Antibody Fv variants against a Streptomyces ATP-binding protein

The target, an ATP-binding protein from Streptomyces: MSSATAPHRVSAAPSLAVTLENTPEAAAVARDVAGDFLKGLGPPPDRDASDAVVLIVSELVTNAVRHTLTRTCTLSLAAAPGTVTVAVSDASPRPPCERNPDVRGEGGGFGWPMVRRLAVSTSVETSAQGKTVTAVVAREGRRSA

The starting Fv, with each chain numbered sequentially: VH: QVQLQESGPGLVKPSETLSLTCTVSGFPIGPYSWHWVRQAPGKGLEWLGVIFGVELTSYNTPFTSRLTISVDTSKNQFSLKLSSVTAADTAVYYCARSRNGELVHWGQGTLVTVSS VL: EIVLTQSPDFQSVTPKEKVTITCRASQSIGDNVHWYQQKPDQSPKLLIKHASELESGIPSRFSGSGSGTDFTLTINSLEAEDAATYYCQQGYTLPPTFGQGTKLEIK

Structure prediction before any mutation:
């Protein structure tokens, strides 16, 4: 059987959604996925923006793995003129009760405050179907000195 | 432990379709990015295309009308189809995985000859 | 597309020598250059990633440097097993492209 979703070509506004198993390796897999996605953009984001996307991906996936009862989560990446959007979703059977990841725990050195600093916007959407944490990152960072 | 292995016919007639499969062992195929690269005898490396996360493809410009890359996750395989081949398509074909823009894992390569 | 030009195309070298291979990109690509070794009848093997990072399992006699448009692969104290063709590749944007290759031969 072919994949459940037929392949489609990269467009002017590419997007990608991948399912990650909730394992200790999930954040590393997510960083690899994000790195390849960014390199496929024409032009790719500048270095600061790319680093921000990878850090945000790592933090959001780590938080999802740490705080979900489900076996998987979904990483979504979408590019638009000027931005890259990162979203991590789970289908937790419990109502969402966390709005922020651990601010000061191990692995939380980049925590929710860092995500909010790196992103131009963030949101948390909760529903009967699960929780989605979204961060929007500018594709061009501030000019360096 | 991680291995990529190309398979398919070594001889293809002009105007027909070249079809190759890369089997991935020891590594799940689903979330990653998978490439085809070829090398004509005595020549350099030529990138053909990529599939990201089983759903997004991008093909090198000369191949956009002839190339299809697809994934079969149940078999942990991805495939290349190149239509309307000519002698210019004679090459060793490699499959590879990328990581942040680098091609980190490569198959051993398979020679495909296009000849009458 | 981004053109990578390697120099030299060919070099005959003596064991224990230091060898330098250059790669020039047609536009600035930051540190997005990767270097590969290809021995006869083998697939390419990643040596250096992101201009200067040594890939795991690669001997420390290999090193890389550069940024922007000019990149260098260095082999300190060449060994006989290093006879191969070397390619640079840009991973900055699609399509990724390769240099034309540099063949090293042992005298």
């Amino acid at each position: 059987m072919s994949s459940a979703t037929a392949p489609h070509r990269v467009s002017a506004a590419p997007s990608l959604a991948v399912t990650l198993e909730n394992t200790p390796e999930a954040a590393a897999v997510a960083r690899d996925v994000a790195g390849d996605f960014l390199k496929g953009l024409g032009p790719p984001p500048d270095r600061d923006a790319s680093d921000a996307v990878v850090l945000i991906v790592s933090e959001l996936v780590t938080n999802a793995v740490r705080h979900t009862l489900t076996r998987t989560c979904t990483l979504s990446l979408a590019a638009a003129p000027g931005t890259v959007t990162v979203a991590v979703s789970d289908a937790s059977p419990r109502p969402p009760c966390e709005r922020n990841p651990d601010v000061r725990g191990e692995g939380g050195g980049f925590g929710w405050p860092m995500v909010r600093r790196l992103a131009v916007s963030t949101s948390v959407e909760t529903s009967a179907q699960g929780k989605t944490v979204t961060a929007v990152v500018a594709r061009e960072g501030r000019r360096s000195a | 432990q991680v291995q990529l292995q190309e398979s398919g016919p070594g001889l293809v007639k002009p105007s027909e379709t070249l079809s190759l499969t890369c089997t991935v062992s020891g590594f799940p195929i689903g979330p990653y990015s998978w490439h085809w690269v070829r090398q004509a005898p005595g020549k350099g490396l030529e990138w053909l295309g990529v599939i990201f996360g089983v759903e997004l493809t991008s093909y090198n410009t000369p191949f956009t009308s002839r190339l299809t890359i697809s994934v079969d996750t149940s078999k942990n395989q991805f495939s290349l189809k190149l239509s309307s081949v000519t002698a210019a398509d004679t090459a060793v074909y490699y499959c590879a995985r990328s990581r942040n823009g680098e091609l980190v894992h490569w198959g051993q390569g398979t020679l495909v000859t296009v000849s009458s | 597309e981004i053109v990578l030009t390697q120099s030299p195309d060919f070099q005959s070298v003596t064991p224990k020598e230091k060898v330098t291979i250059t790669c020039r990109a047609s536009q600035s690509i930051g540190d997005n250059v990767h270097w590969y070794q290809q021995k006869p009848d083998q697939s390419p093997k990643l040596l250096i990633k992101h201009a200067s990072e040594l890939e795991s399992g690669i001997p420390s006699r290999f090193s890389g440097s550069g940024s922007g448009t000019d990149f260098t692969l260095t082999i300190n104290s060449l060994e006989a097993e290093d006879a191969a063709t070397y390619y640079c590749q840009q991973g900055y944007t699609l399509p990724p492209t390769f240099g034309q290759g540099t063949k090293l031969e042992i005298k």

Every structure here is a computer model, and every outcome is predicted from those models rather than measured.

What does VL p.Leu94Tyr, in CDR-L3, do to the starting design, our reference? Predicted affinity is much lower, so the reference stands. VL Leu94 rests against target Gly40, but the mutant cannot be placed reliably on the target, leaving no contacts to explain the drop.

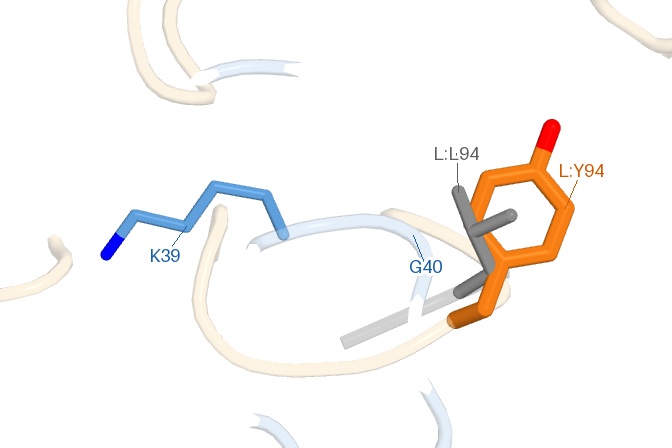
VL p.Leu94Tyr overlaid on the reference pose, with the old side chain gray, the new one orange, and target Lys39 and Gly40 blue. Dashes in these pictures mark polar contacts in a single prediction; a bond that most other predictions lack is treated as absent in the text.

How about VL p.Pro96Phe, in the same loop? The modelled interaction gets much stronger, and this mutant becomes the reference. The proline has no lasting contact, whereas the phenylalanine lies against target Lys39, plausibly covering the hydrocarbon part of its side chain. VL Thr93 and Leu94 also engage that lysine, although VH Gly101 loses a hydrogen bond to target Asp36.

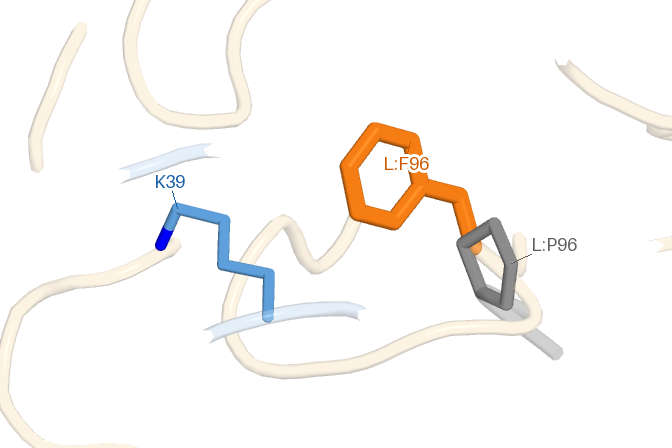
VL p.Pro96Phe beside target Lys39.

What happens when VH p.Phe52Leu, in CDR-H2, accompanies VL p.Leu94Tyr? Predicted affinity is higher, and both mutations are carried forward. VH Leu52 still touches target Leu16 but trades Phe37 for Asp36. VL Tyr94 keeps the contacts with target Lys39 and Gly40 and adds a hydrogen bond to the Asp36 backbone. Given its earlier showing, the tyrosine's effect seems to depend on its surroundings.

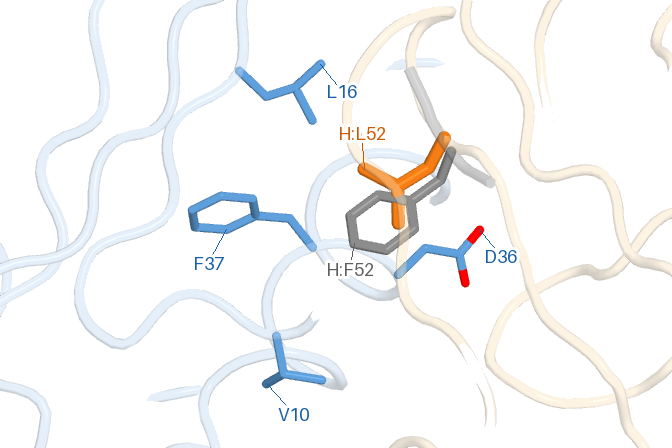
VH p.Phe52Leu among target Val10, Leu16, Asp36 and Phe37.

Where do VH p.Leu52Phe and p.Leu56Gly, both in CDR-H2, take us? The pair is expected to hurt. The restored ring reaches target Phe37, but glycine cannot replace the packing of VH Leu56 against target Leu16 and Phe37, and the Fv shifts. Poorer cover of this hydrophobic patch may be responsible.

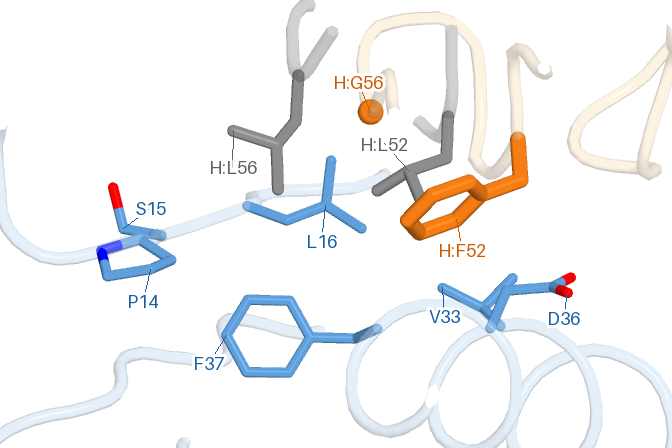
VH p.Leu52Phe and p.Leu56Gly near target Leu16, Asp36 and Phe37.

What would you expect from VH p.Pro31Thr in CDR-H1 with VH p.Ser58Tyr in CDR-H2? The combination is predicted to be advantageous and becomes the reference. VH Thr31 exchanges proline's packing against target Val18, Leu20 and Val33 for a hydrogen bond to the backbone of Thr19, in a strand. Where serine only grazes target Val10, VH Tyr58 rests on target Gly40 and bonds to its backbone. The Fv resettles, and CDR-H3 gains hydrogen bonds to target Asp36 and Lys39. Either mutation, or both, could supply the gain.

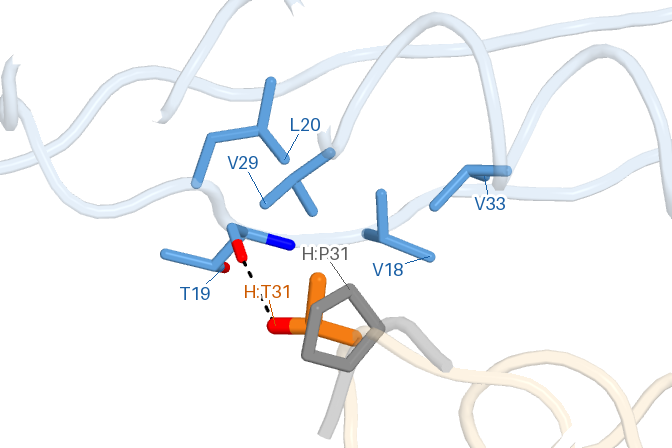
VH p.Pro31Thr near target Val18, Thr19, Leu20 and Val33.

How do VH p.Gly101His in CDR-H3 and VL p.Asn32Trp in CDR-L1 fare? They are predicted to be severely damaging. In the reference, the VH Gly101 backbone bonds to target Asp36, and VL Asn32 brushes target Lys39. Larger side chains may crowd this helix, but the mutant yields no dependable complex in which to check.

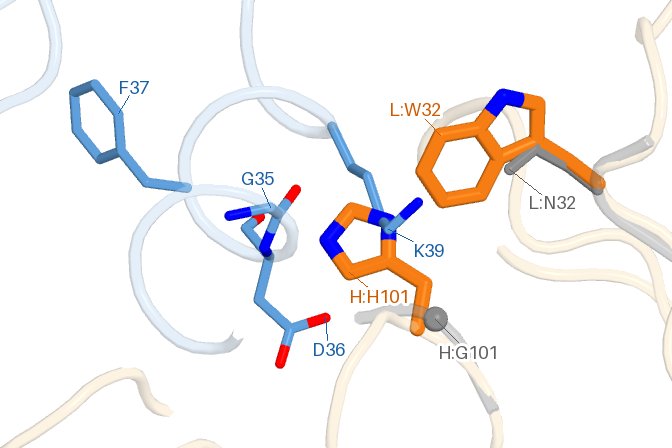
VH p.Gly101His and VL p.Asn32Trp overlaid on the reference pose by target Asp36 and Lys39.

And VH p.Tyr32Ile, in CDR-H1, with VH p.Tyr58Leu? The modelled interaction gets much weaker. Packing at VH position 32 moves from target Val29 to Val33, and leucine, lacking a hydroxyl, loses the bond to target Gly40. Hydrogen bonds to target Thr19 and Lys39 also go. New contacts, including a salt bridge from VH Arg97 to target Asp32, apparently cannot compensate.

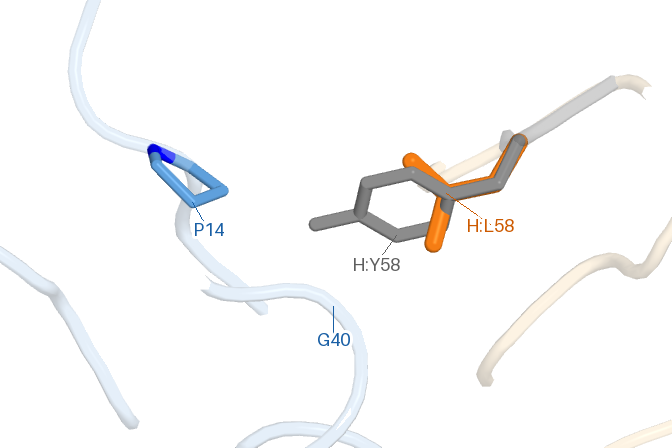
VH p.Tyr58Leu near target Pro14 and Gly40.

What follows from VH p.Asn100Ser in CDR-H3 and VL p.Tyr92Ile in CDR-L3? Predicted affinity is lower. VH Asn100 hydrogen-bonds to target Asp36 and Lys39, which the shorter serine merely skims, and isoleucine gives up the tyrosine's contact with target Pro44. VH Ser98 and Gly101 also release target Asp36, suggesting that the loop's bonds depend on one another.

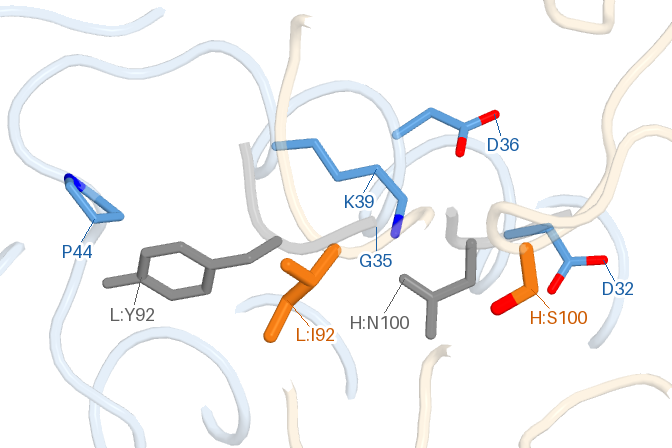
VH p.Asn100Ser and VL p.Tyr92Ile with target Asp36, Lys39 and Pro44.

What if VH p.Ser33Tyr, in CDR-H1, joins VH p.Leu56Phe? This is expected to hurt badly. The tyrosine spreads across target Leu16, Val33, Asp36 and Phe37 but forfeits serine's hydrogen bond to Asp36. The phenylalanine loses leucine's hold on target Pro14 and Phe37. The Fv moves, perhaps to accommodate the added bulk.

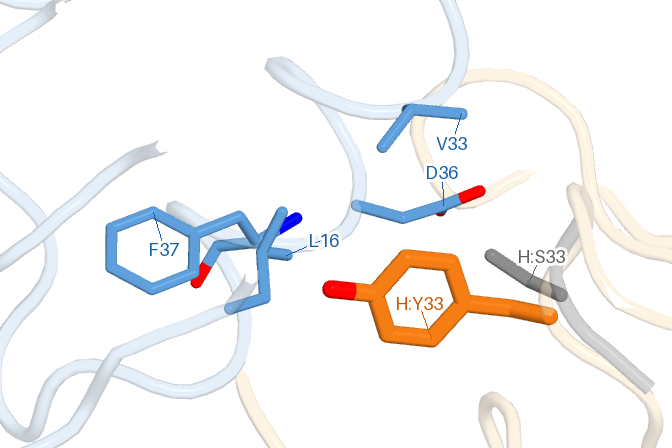
VH p.Ser33Tyr among target Leu16, Val33, Asp36 and Phe37.

What does VH p.Tyr32Phe do alone? It is predicted to be tolerated, with essentially no change, and the reference keeps its tyrosine. Either ring lies against target Val29, so the hydroxyl appears dispensable.

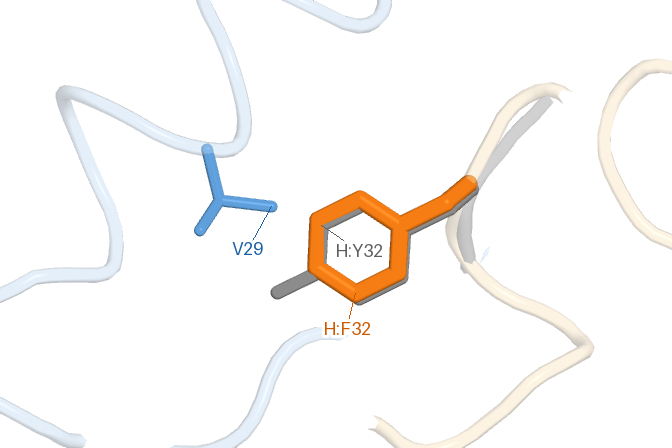
VH p.Tyr32Phe beside target Val29.

How does the complex respond to VH p.Leu56Gln with VL p.Tyr94Glu? Predicted affinity is far lower. Glutamine swaps packing against target Pro14 and Phe37 for a bond to the Ser15 backbone. Glutamate retains the backbone bond to target Lys39 but loses the tyrosine's other contacts, and the pose changes. Lost nonpolar contact and a negative charge near target Asp36 may both contribute.

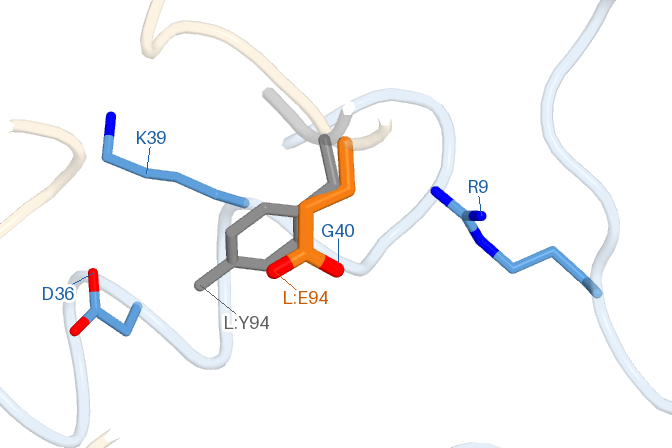
VL p.Tyr94Glu near target Arg9, Asp36, Lys39 and Gly40.

What of VH p.Thr31Pro with VH p.Tyr58Ile? The modelled interaction gets weaker. Proline regains its packing against target Val18, Leu20 and Val33 at the expense of the bond to Thr19, while isoleucine scarcely reaches target Gly40. The Fv shifts, and the recovered packing seems not to repay the lost hydrogen bonds.

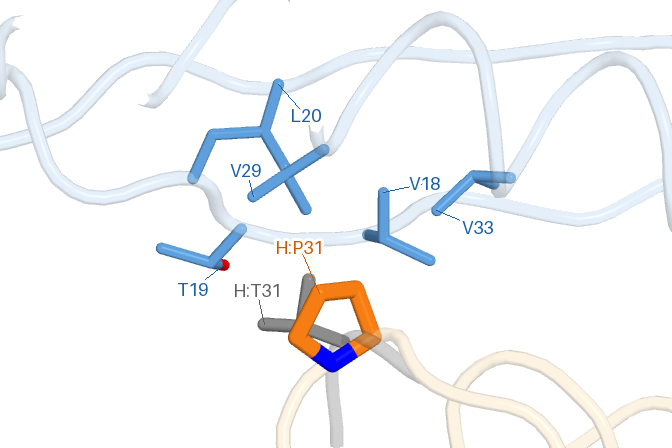
VH p.Thr31Pro near target Val18, Thr19, Leu20 and Val33.

Which way do VH p.Thr31Val and, in CDR-H3, VH p.Ser98Lys tip the balance? Together they are predicted to be damaging. Valine resembles threonine in shape but lacks its hydroxyl, and the bond to target Thr19 disappears. Lysine replaces serine's hydrogen bond with salt bridges to target Asp32 and Asp36, yet VH Arg99 and Asn100 lose their contacts with those same residues. Pairing charges may come at the neighbours' expense.

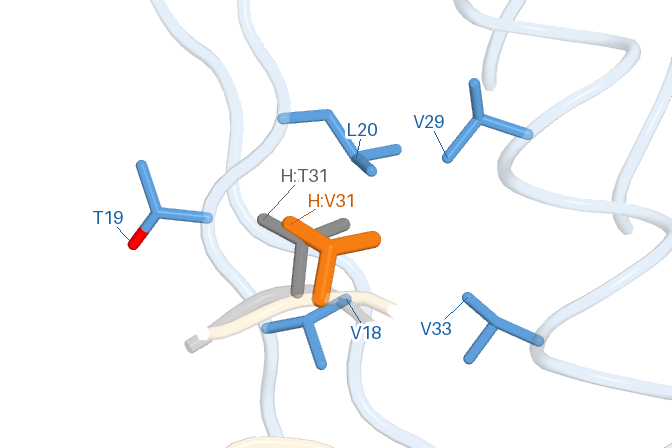
VH p.Thr31Val near target Val18, Thr19 and Leu20.

What comes of VH p.Asn100Lys with VL p.Gly91Glu, in CDR-L3? Lower predicted affinity. Glutamate forms a salt bridge with target Lys39 in place of glycine's backbone bond. The new lysine leans on target Asp32 and abandons asparagine's bonds to Asp36 and Lys39. As the Fv shifts, VH Thr31 and Ser98 lose hydrogen bonds too, and these losses probably outweigh the bridge.

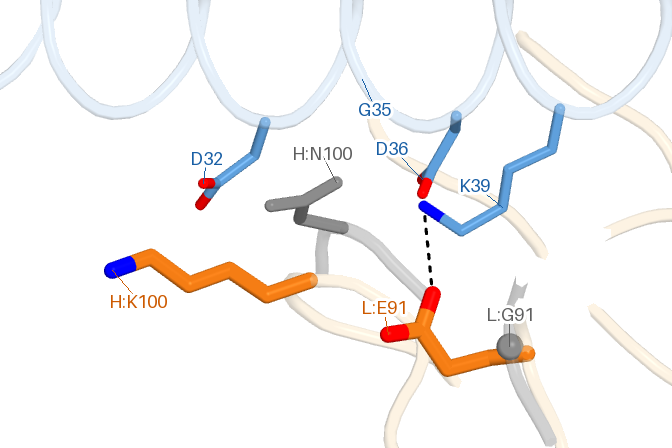
VH p.Asn100Lys and VL p.Gly91Glu with target Asp32, Asp36 and Lys39.

How does VH p.Tyr58Leu behave by itself? It is expected to hurt. Leucine only brushes target Arg9 and Gly40, losing both the packing and the hydrogen bond at Gly40. This mutant isolates a contribution from VH Tyr58, though it cannot separate ring from hydroxyl.

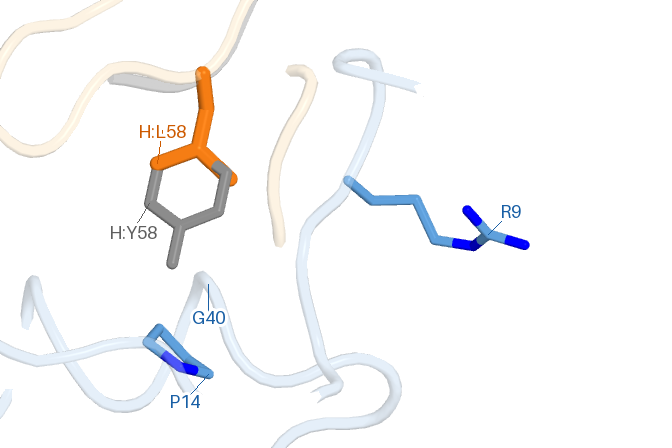
VH p.Tyr58Leu near target Arg9, Pro14 and Gly40.

The best design overall carries VH p.Pro31Thr, p.Phe52Leu and p.Ser58Tyr with VL p.Leu94Tyr and p.Pro96Phe. Its interface is modelled with confidence, and its predicted affinity is much higher than that of the start.

Its sequence: VH: QVQLQESGPGLVKPSETLSLTCTVSGFPIGTYSWHWVRQAPGKGLEWLGVILGVELTYYNTPFTSRLTISVDTSKNQFSLKLSSVTAADTAVYYCARSRNGELVHWGQGTLVTVSS VL: EIVLTQSPDFQSVTPKEKVTITCRASQSIGDNVHWYQQKPDQSPKLLIKHASELESGIPSRFSGSGSGTDFTLTINSLEAEDAATYYCQQGYTYPFTFGQGTKLEIK

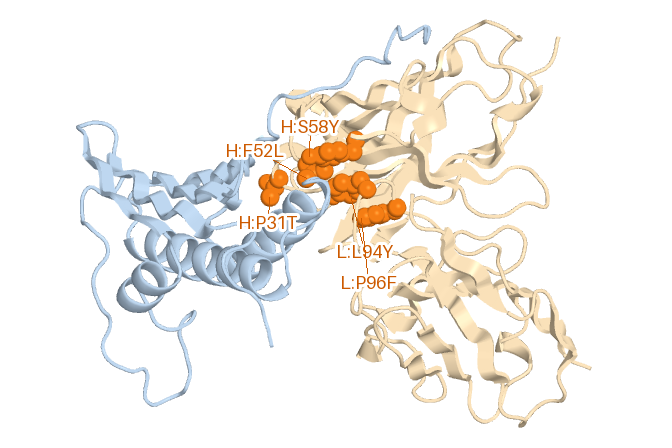
The final complex, with the target pale blue, the Fv pale orange, and side chains that differ from the start as orange spheres.

So what does this target want from a binder? The predictions favor aromatic side chains around target Lys39 and Gly40. The clearest evidence is for VL Phe96 and VH Tyr58, while VL Tyr94 fits only in a suitable background. At target Asp36, they favor small hydrogen-bonding residues: VH Ser33 and Ser98, with the backbones of VH Asn100 and Gly101.

Mostly on the evidence of paired mutations, they also favor leucines at VH 52 and 56 around target Phe37, threonine at VH 31 for the target Thr19 backbone, and rings at VH 32 and VL 92 against target Val29 and Pro44, respectively. They argue against bulk at VH 33 or 101, against stripping nonpolar contact from VH 56 or VL 94, and against salt bridges that displace existing hydrogen bonds.